# Designing an antibody Fv against a Streptomyces cupin domain-containing protein

The target is a cupin domain-containing protein from an unclassified Streptomyces.

Target sequence: MAGLVRKNFDSADETRPFRDGTGRLDLLMTNGGPVGRAVFEPGWHWTEHVGPLVGTDRCTAAHTAYMVSGRMKIVMDDGESTEYAAGDFMEVAPGHDAWVVGDEACVVLDWTGFGDYAKPRSG

Starting Fv, with heavy (H:) and light (L:) chains each numbered sequentially: VH: QVHLVQSGAEVKEPGSSVTVSCKASGGSFSIAFYSWVRQAPGQGLEWMGGILTKFGTATSAQRFQGRVTFTADESTTTVYMDLSSLRSDDTAVYYCAREDFDLWVLVLVPPQPGLRSWGQGTLVTVSS VL: EIVMTQSPATLSLSSGERATLSCRASRSVSNFLAWYQQKPGQAPRLLIYDASKRATGFSARFAGSGSGTEFTLTISSLQSEDSAIYYCQQDNGLLHYTFGQGTKVEIK

In silico complex, binder last:
């Protein structure tokens, strides 16, 4: 394992376009696991673009992420809501909907695929 | 690296039903789309449909709607295709094939697109 | 349903020649197009994904290109092990795929 890792999302190890054309996920493979940069285009809405694939009308996963740019509205099942903007850190419990606000793309950094942070996976 | 092992060959009467199983090993039973693809003797590949595991979302090609059902059993890491009202032109090799998906913040994407793991195929013969 | 049409049905060429296989979609599939190689008695094997990205284990002699409705698979210098049937497949639909009918490549 190299002691220093330097990578850039503009030269990502993998890029995954969303099949509906509403964005993409850029991935960096690091010593601690993959790190993502998600780009959500205007008009992206979870219940429209993800819910039908998974057969639910609400996201059931917890998320932690950092807002790089753009705006995103998140609404919880209990009606609690907030709008995230550039510079915000996001912690979102299961049971939410989300959509891009405005006419600019929403760019988010995501460590969800980062297993236990800075720890090897155990069985 | 996921290995798909299918159930053995079947000989069936017209009008009956068949179930083909596809057991995944060598990896976790993660979010994956299992497609079923058949190939009649001397013919091309025909996508029948599939099931997205963990969510249970199934989809089928229009020509099989009403005759095909896809299910999954997480406890055994196995997916199933049930085809009913069999007729002689259903004689084919039936393949299962798998495409992985990852759930990232607010998005479900395949980390590597394409049907990358294929079972060995199951010959179903419908007698005339 | 998106219909995938391949041509030619059979391509018979000498070793070392360049093979060009065509695949046309009935409506745009963007770049969500895969190619598979199938040898006799075997399951298909993923060759190309996202129209132009080569799967692990295939040489650079295989190249995919195209977008929208027109796609091409090129084999730059045919070898005996390339004799197979090649299928295109769209994965633009949300979990709703279709295959082309196949192009058989034969070495004379």
């Amino acid at each position: 394992m190299a002691g220093l890792v330097r990578k850039n999302f503009d030269s990502a190890d993998e890029t995954r376009p969303f099949r509906d054309g509403t964005g993409r996920l850029d991935l960096l493979m690091t010593n601690g696991g993959p790190v993502g940069r998600a780009v959500f285009e205007p008009g992206w809405h979870w219940t429209e673009h993800v819910g039908p694939l998974v057969g639910t009308d609400r996201c059931t996963a917890a998320h932690t992420a950092y807002m790089v740019s753009g705006r995103m509205k998140i609404v919880m099942d209990d009606g609690e809501s907030t709008e995230y903007a550039a510079g915000d850190f996001m912690e979102v419990a299961p049971g939410h909907d989300a959509w891009v606000v405005g006419d600019e793309a929403c760019v988010v950094l995501d460590w969800t695929g980062f297993g236990d942070y800075a720890k090897p996976r155990s069985g | 690296q996921v290995h798909l092992v299918q159930s053995g060959a079947e000989v069936k009467e017209p009008g009956s039903s068949v179930t083909v199983s596809c057991k995944a090993s060598g990896g976790s039973f993660s979010i994956a789309f299992y497609s079923w693809v058949r190939q009649a003797p001397g013919q091309g590949l025909e996508w029948m449909g599939g099931i997205l595991t963990k969510f249970g979302t199934a989809t089928s090609a229009q020509r099989f709607q009403g005759r095909v059902t896809f299910t999954a059993d997480e406890s055994t890491t196995t997916v199933y295709m049930d085809l009913s009202s069999l007729r002689s032109d259903d004689t084919a090799v039936y393949y299962c094939a798998r495409e992985d998906f990852d759930l990232w913040v607010l998005v479900l994407v395949p980390p590597q697109p394409g049907l990358r793991s294929w079972g060995q195929g199951t010959l179903v013969t419908v007698s005339s | 349903e998106i219909v995938m049409t391949q041509s030619p049905a059979t391509l018979s060429l000498s070793s070392g020649e360049r093979a060009t296989l065509s695949c046309r979609a009935s409506r745009s599939v963007s770049n969500f197009l895969a190619w598979y190689q199938q040898k006799p008695g075997q399951a298909p094997r993923l060759l190309i994904y996202d129209a132009s990205k080569r799967a692990t284990g295939f040489s650079a002699r295989f190249a995919g290109s195209g977008s929208g409705t027109e796609f091409t698979l090129t084999i730059s210098s045919l070898q005996s092990e390339d004799s197979a049937i090649y299928y295109c497949q769209q994965d633009n639909g949300l979990l709703h795929y279709t295959f082309g009918q196949g192009t058989k490549v034969e070495i004379k």

All structures and binding effects here are computed predictions, not measurements.

## 1. H:p.Val105Ile + L:p.His96Pro

In CDR-H3, H:Val105 lies against target His63, Ala65 and Asp110; L:His96 has no stable contact. Can you tell me whether these mutations improve predicted affinity?

Prediction: No, it drops. The variant has no reliable pose, so the cause is unclear.

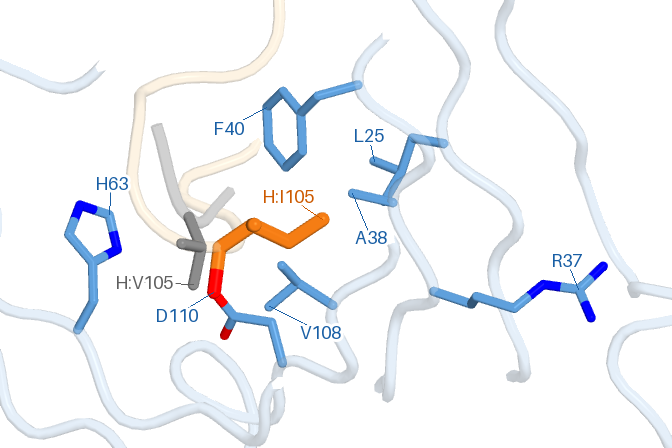
H:p.Val105Ile near target His63 and Asp110, with the old side chain gray, the new orange and the target blue. The close-ups each come from a single predicted structure, whose polar contacts are dashed; the discussion ignores those that don't recur across predictions.

## 2. H:p.Phe101Asp

H:Phe101, in CDR-H3, makes no lasting target contact. Is aspartate tolerated without loss of predicted affinity?

Prediction: No, some is lost. Contacts do not explain this; the ring may support the loop's shape.

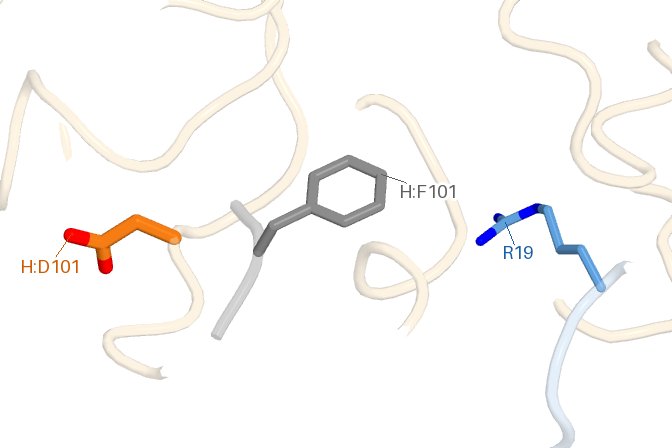
H:p.Phe101Asp overlaid on the earlier pose, near target Arg19.

## 3. L:p.Leu94Glu

L:Leu94, in CDR-L3, rests on target Leu53. Does glutamate undermine what the incumbent, still the starting design, does well?

Prediction: Yes, it does. Placement is uncertain, but a charge probably suits this hydrophobic neighbor poorly.

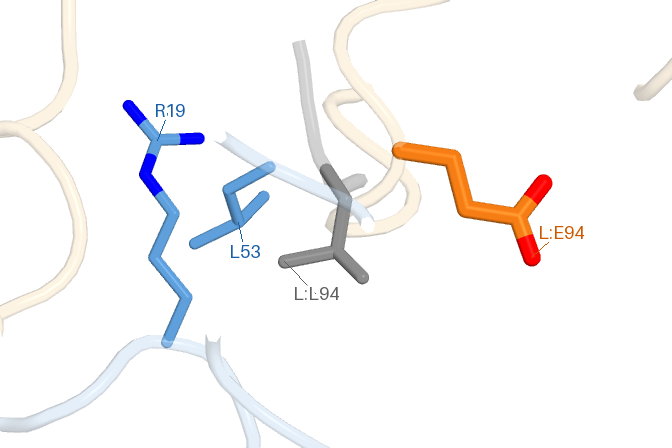
L:p.Leu94Glu near target Arg19 and Leu53.

## 4. H:p.Leu103Gly + H:p.Leu106Gln

In CDR-H3, H:Leu103 touches target Ala61, while H:Leu106 fills a target pocket including Phe40, Trp44, Trp46 and Met72. Does this pair improve predicted affinity?

Prediction: No, it falls. No dependable pose emerges; lost hydrophobic packing at either position could contribute.

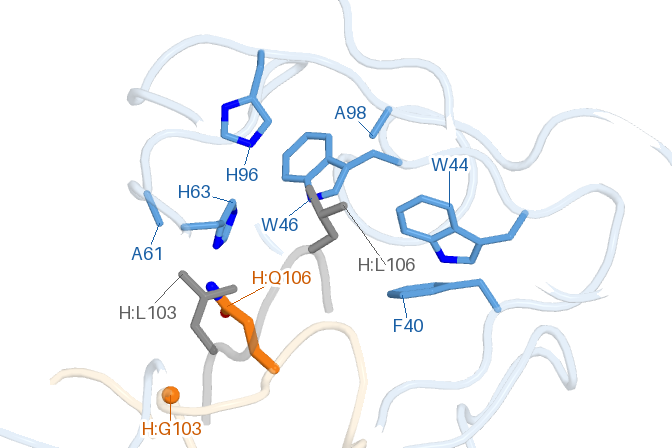
H:p.Leu103Gly + H:p.Leu106Gln overlaid on the earlier pose, near target Trp46 and Ala61.

## 5. H:p.Phe55Val + L:p.Asp91Tyr

H:Phe55 in CDR-H2 covers target Val54, and L:Asp91 in CDR-L3 forms a salt bridge with target Arg19. Are these mutations tolerated?

Prediction: No, modelled affinity is lost. The pose is unresolved, though removing either the ring or the charge might be costly.

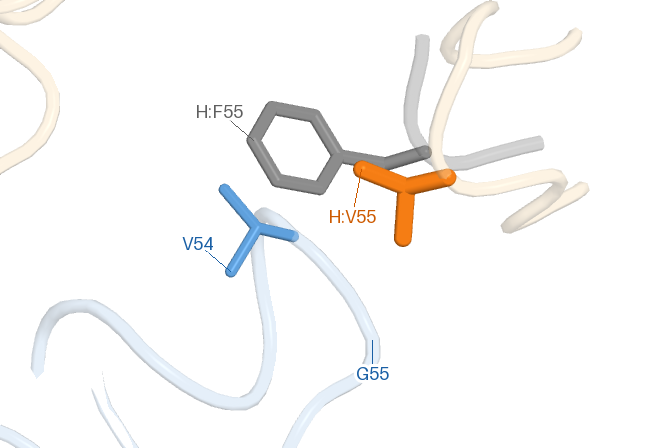
H:p.Phe55Val near target Val54 and Gly55.

## 6. H:p.Leu108Thr + L:p.Asp91Ala

H:Leu108 in CDR-H3 grazes target Val54, while L:Asp91 pairs with target Arg19. Does this variant undermine the incumbent?

Prediction: Yes, it sets the design back, with no clear pose. Both variants lacking L:Asp91 lose, suggesting its charge matters, although neither isolates it.

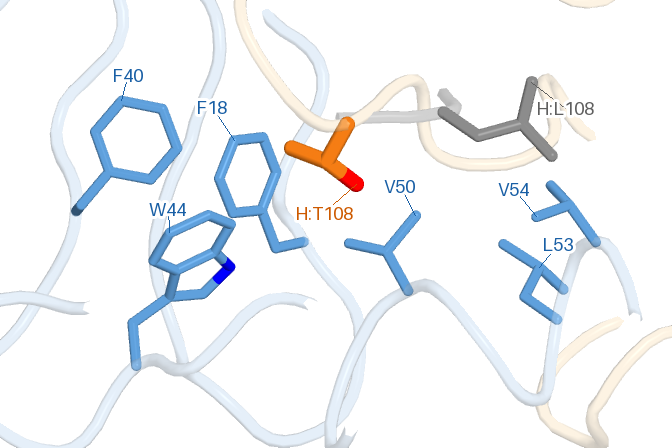
H:p.Leu108Thr near target Leu53 and Val54.

## 7. H:p.Trp104Pro + H:p.Leu106Met

H:Trp104 in CDR-H3 spreads across target strand residues including Leu25, Leu27, Val35 and Gly36; H:Leu106 occupies the aromatic pocket. Would you expect affinity to improve?

Prediction: No, computed affinity drops. Without a trustworthy pose, neither mutation can be singled out.

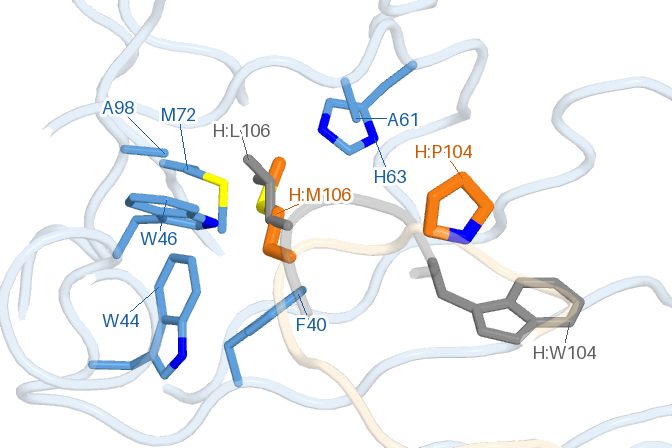
H:p.Trp104Pro + H:p.Leu106Met with target Phe40, Trp44 and Trp46.

## 8. H:p.Val105Gln + H:p.Leu106Gly

H:Val105 makes a backbone hydrogen bond to target Asp110, and H:Leu106 sits among the target's aromatic rings. Is replacing both tolerated?

Prediction: Yes, and modelled affinity even improves, making this the incumbent. The pose shifts: H:Gln105 meets target Thr112, H:Gly106 brushes target Val50 and Ala61, and H:Leu108 gains target Leu53. Hydrogen bonds to target Val54 and Arg16 disappear. Glycine's flexibility may let the loop resettle, but the credit belongs to the pair.

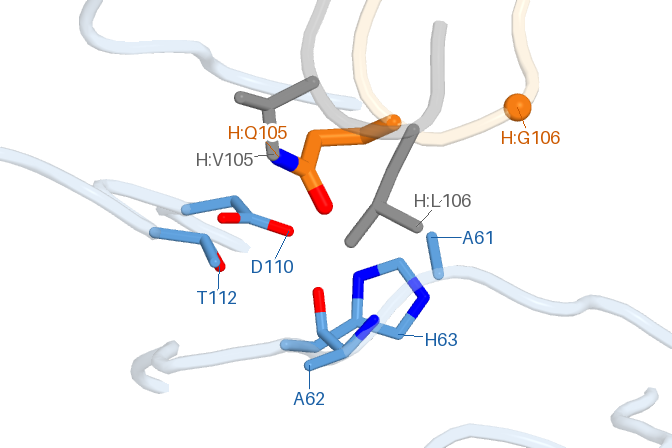
H:p.Val105Gln + H:p.Leu106Gly near target Ala61 and Thr112, with the old binder overlaid on the new pose.

## 9. H:p.Leu103Phe

H:Leu103 now only skims target Val54. Does phenylalanine undermine the incumbent's strengths?

Prediction: No, it builds on them and is carried forward. The pose moves again, with H:Phe103 against target Trp46 and Val54, and H:Gln105 against target Asp110. The larger ring probably fills this hydrophobic patch better.

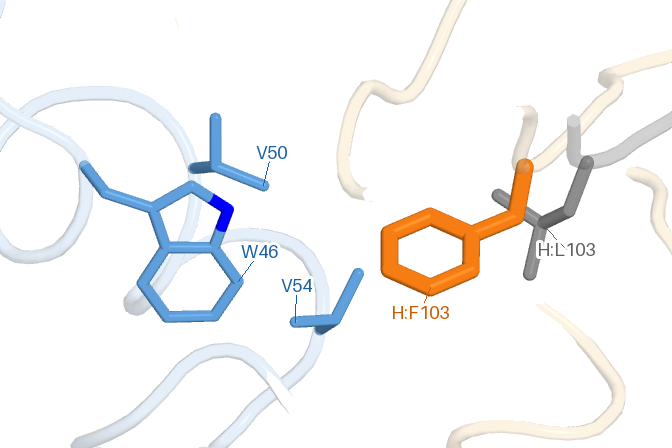
H:p.Leu103Phe near target Trp46, Val50 and Val54.

## 10. H:p.Leu52Ile + L:p.Leu94Phe

H:Leu52 in CDR-H2 lightly touches target Leu53, where L:Leu94 also rests. Do these mutations raise predicted affinity?

Prediction: No, it drops sharply. No pose is convincing; altered branching or added bulk may fit poorly around target Leu53.

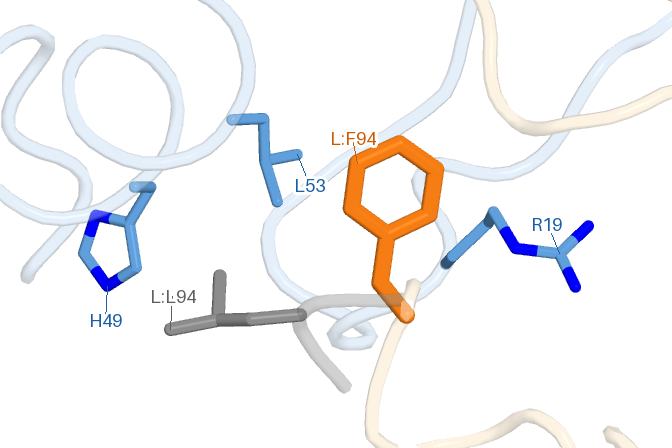
L:p.Leu94Phe overlaid on the earlier pose, near target His49 and Leu53.

## 11. H:p.Phe103Val + L:p.Gly93Arg

H:Phe103 contacts target Trp46 and Val54; L:Gly93 in CDR-L3 just reaches target Arg19. Is this pair tolerated without loss of predicted affinity?

Prediction: No, the loss is large, and the pose uncertain. Valine may be too short for the patch, and the added arginine may repel target Arg19.

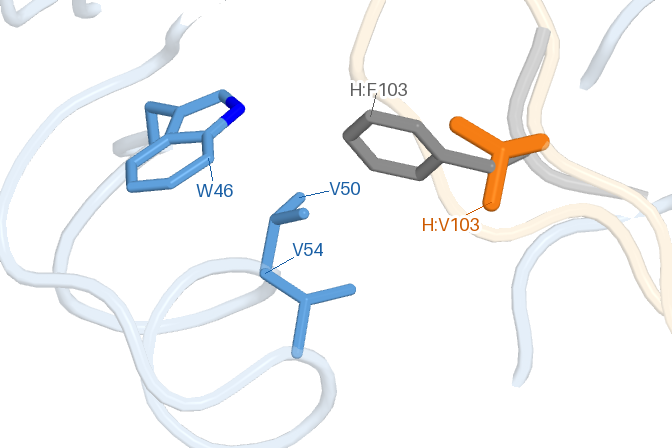
H:p.Phe103Val near target Trp46, Val50 and Val54.

## 12. H:p.Thr57Asn + H:p.Gln105Phe

H:Thr57 in CDR-H2 hydrogen-bonds to the backbone of target Leu53, and H:Gln105 leans on target Asp110. Does this variant undercut the incumbent?

Prediction: No, it improves on it and takes its place. H:Asn57 bonds to the target backbone at Pro52 and Leu53, while H:Phe105 nestles among target Phe40, His63, Ala65, Val108 and Asp110. The amide's hydrogen bonding, the ring's burial or both may explain the gain.

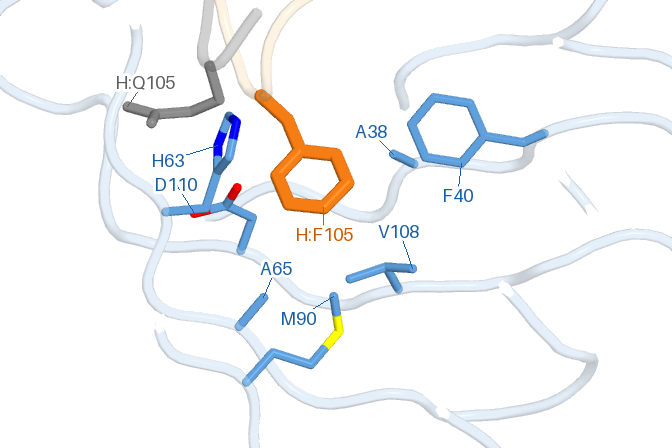
H:p.Gln105Phe near target Phe40, His63 and Val108.

## 13. H:p.Trp104Pro + H:p.Gly106Leu

H:Trp104 touches target Leu25, Gly36 and Asp110; the H:Gly106 backbone bonds to target Trp46. Can you say whether predicted affinity improves?

Prediction: No, it falls steeply. H:Pro104 keeps only target Leu25. H:Leu106 refills the aromatic pocket, but H:Leu108 leaves target Leu53, and target Arg19 trades a salt bridge with L:Asp50 for one with H:Glu99. Filling the pocket may pull the loop from a better arrangement.

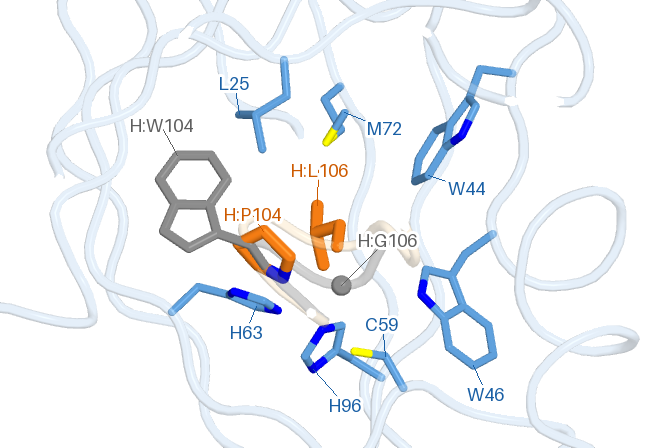
H:p.Trp104Pro + H:p.Gly106Leu near target Leu25, Trp44 and Trp46.

## 14. L:p.Asn92Phe

L:Asn92 in CDR-L3 has only a glancing contact with target Arg19. Is phenylalanine tolerated?

Prediction: Yes, with modelled affinity about unchanged, and the incumbent stays. The ring lies on target Arg19 and Asp20. That arginine gains H:Glu99, L:Asp91 and L:Tyr97 contacts but loses H:Pro113 and L:Asp50, so the changes may cancel.

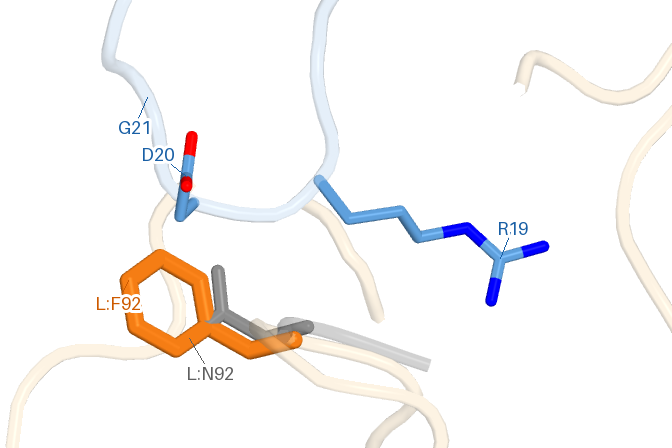
L:p.Asn92Phe near target Arg19, Asp20 and Gly21.

## 15. H:p.Trp104Pro + L:p.Ser30Tyr

H:Trp104 still meets target Leu25, Gly36 and Asp110; L:Ser30 in CDR-L1 has no consistent partner. Does this pair undermine the incumbent?

Prediction: No, it builds on it and is kept. H:Pro104 retains target Leu25, and L:Tyr30 reaches target Gly21. H:Phe105 adds target Thr112, and L:Leu94 adds target Asp20. Both earlier proline variants had a bulky H:106, so proline may work best with glycine there; alternatively, tyrosine may supply the gain.

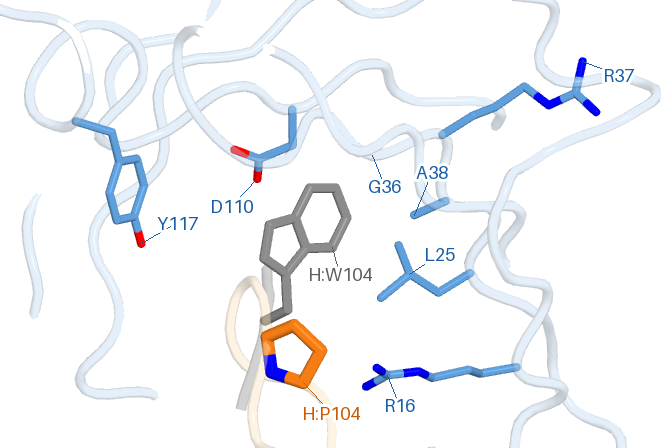
H:p.Trp104Pro near target Leu25, Gly36 and Asp110.

## 16. H:p.Asn57Asp + H:p.Pro113Thr

H:Asn57 bonds to the target backbone at Pro52 and Leu53; H:Pro113 in CDR-H3 sits against target Arg19. Does predicted affinity improve?

Prediction: No, it drops greatly. H:Asp57 touches only target Gly55, H:Thr113 has no stable contact, and the L:Asp50 salt bridge disappears. Aspartate's side chain cannot donate hydrogen bonds to backbone carbonyls, which plausibly explains part of the loss.

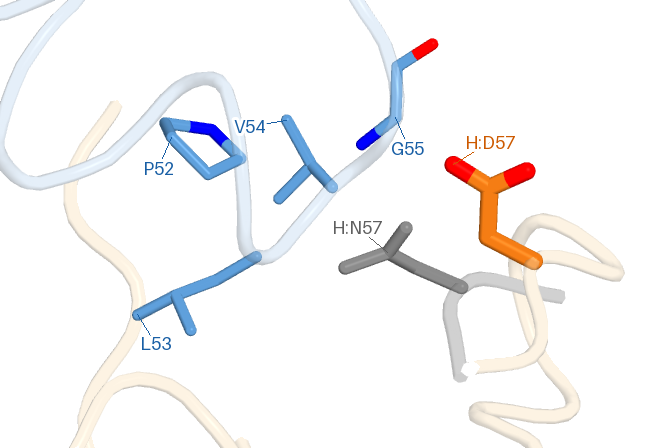
H:p.Asn57Asp near target Pro52, Leu53 and Gly55.

## What the predictions favor

Variant 15 is the overall best, predicted to bind far better than the start, with a confidently modelled interface. It carries H:p.Thr57Asn + H:p.Leu103Phe + H:p.Trp104Pro + H:p.Val105Phe + H:p.Leu106Gly + L:p.Ser30Tyr.

Final sequence: VH: QVHLVQSGAEVKEPGSSVTVSCKASGGSFSIAFYSWVRQAPGQGLEWMGGILTKFGNATSAQRFQGRVTFTADESTTTVYMDLSSLRSDDTAVYYCAREDFDFPFGVLVPPQPGLRSWGQGTLVTVSS VL: EIVMTQSPATLSLSSGERATLSCRASRSVYNFLAWYQQKPGQAPRLLIYDASKRATGFSARFAGSGSGTEFTLTISSLQSEDSAIYYCQQDNGLLHYTFGQGTKVEIK

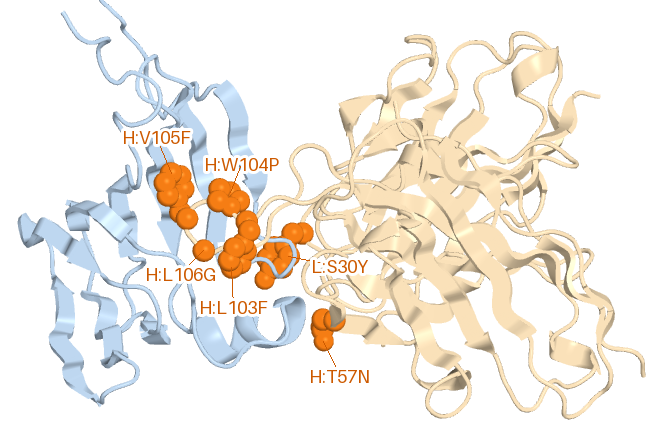
The final complex, with the target pale blue, the binder pale orange and the mutated side chains as orange spheres.

The predictions favor aromatic rings at H:103 and H:105, followed by glycine at H:106. Only H:Phe103 is shown to help on its own. In the final model it rests on target Val54, while H:Phe105 covers much of the strand surface that H:Trp104 originally occupies, including target Leu25, Leu27, Val35 and Gly36.

Around target Leu53 and Val54, they favor hydrophobic side chains at H:52, H:55, H:108, L:94 and L:95, with a hydrogen-bond donor at H:57. Target Arg19 is held by acids at L:50 and L:91 and flanked by L:Phe32, H:Pro110 and H:Pro113.

They disfavor glutamate at L:94 and aspartate at H:101. With less certainty, because the mutations come in pairs, they also argue against shrinking H:103, restoring bulk at H:106, enlarging L:94, removing the L:91 acid, or placing an acid at H:57 or arginine at L:93.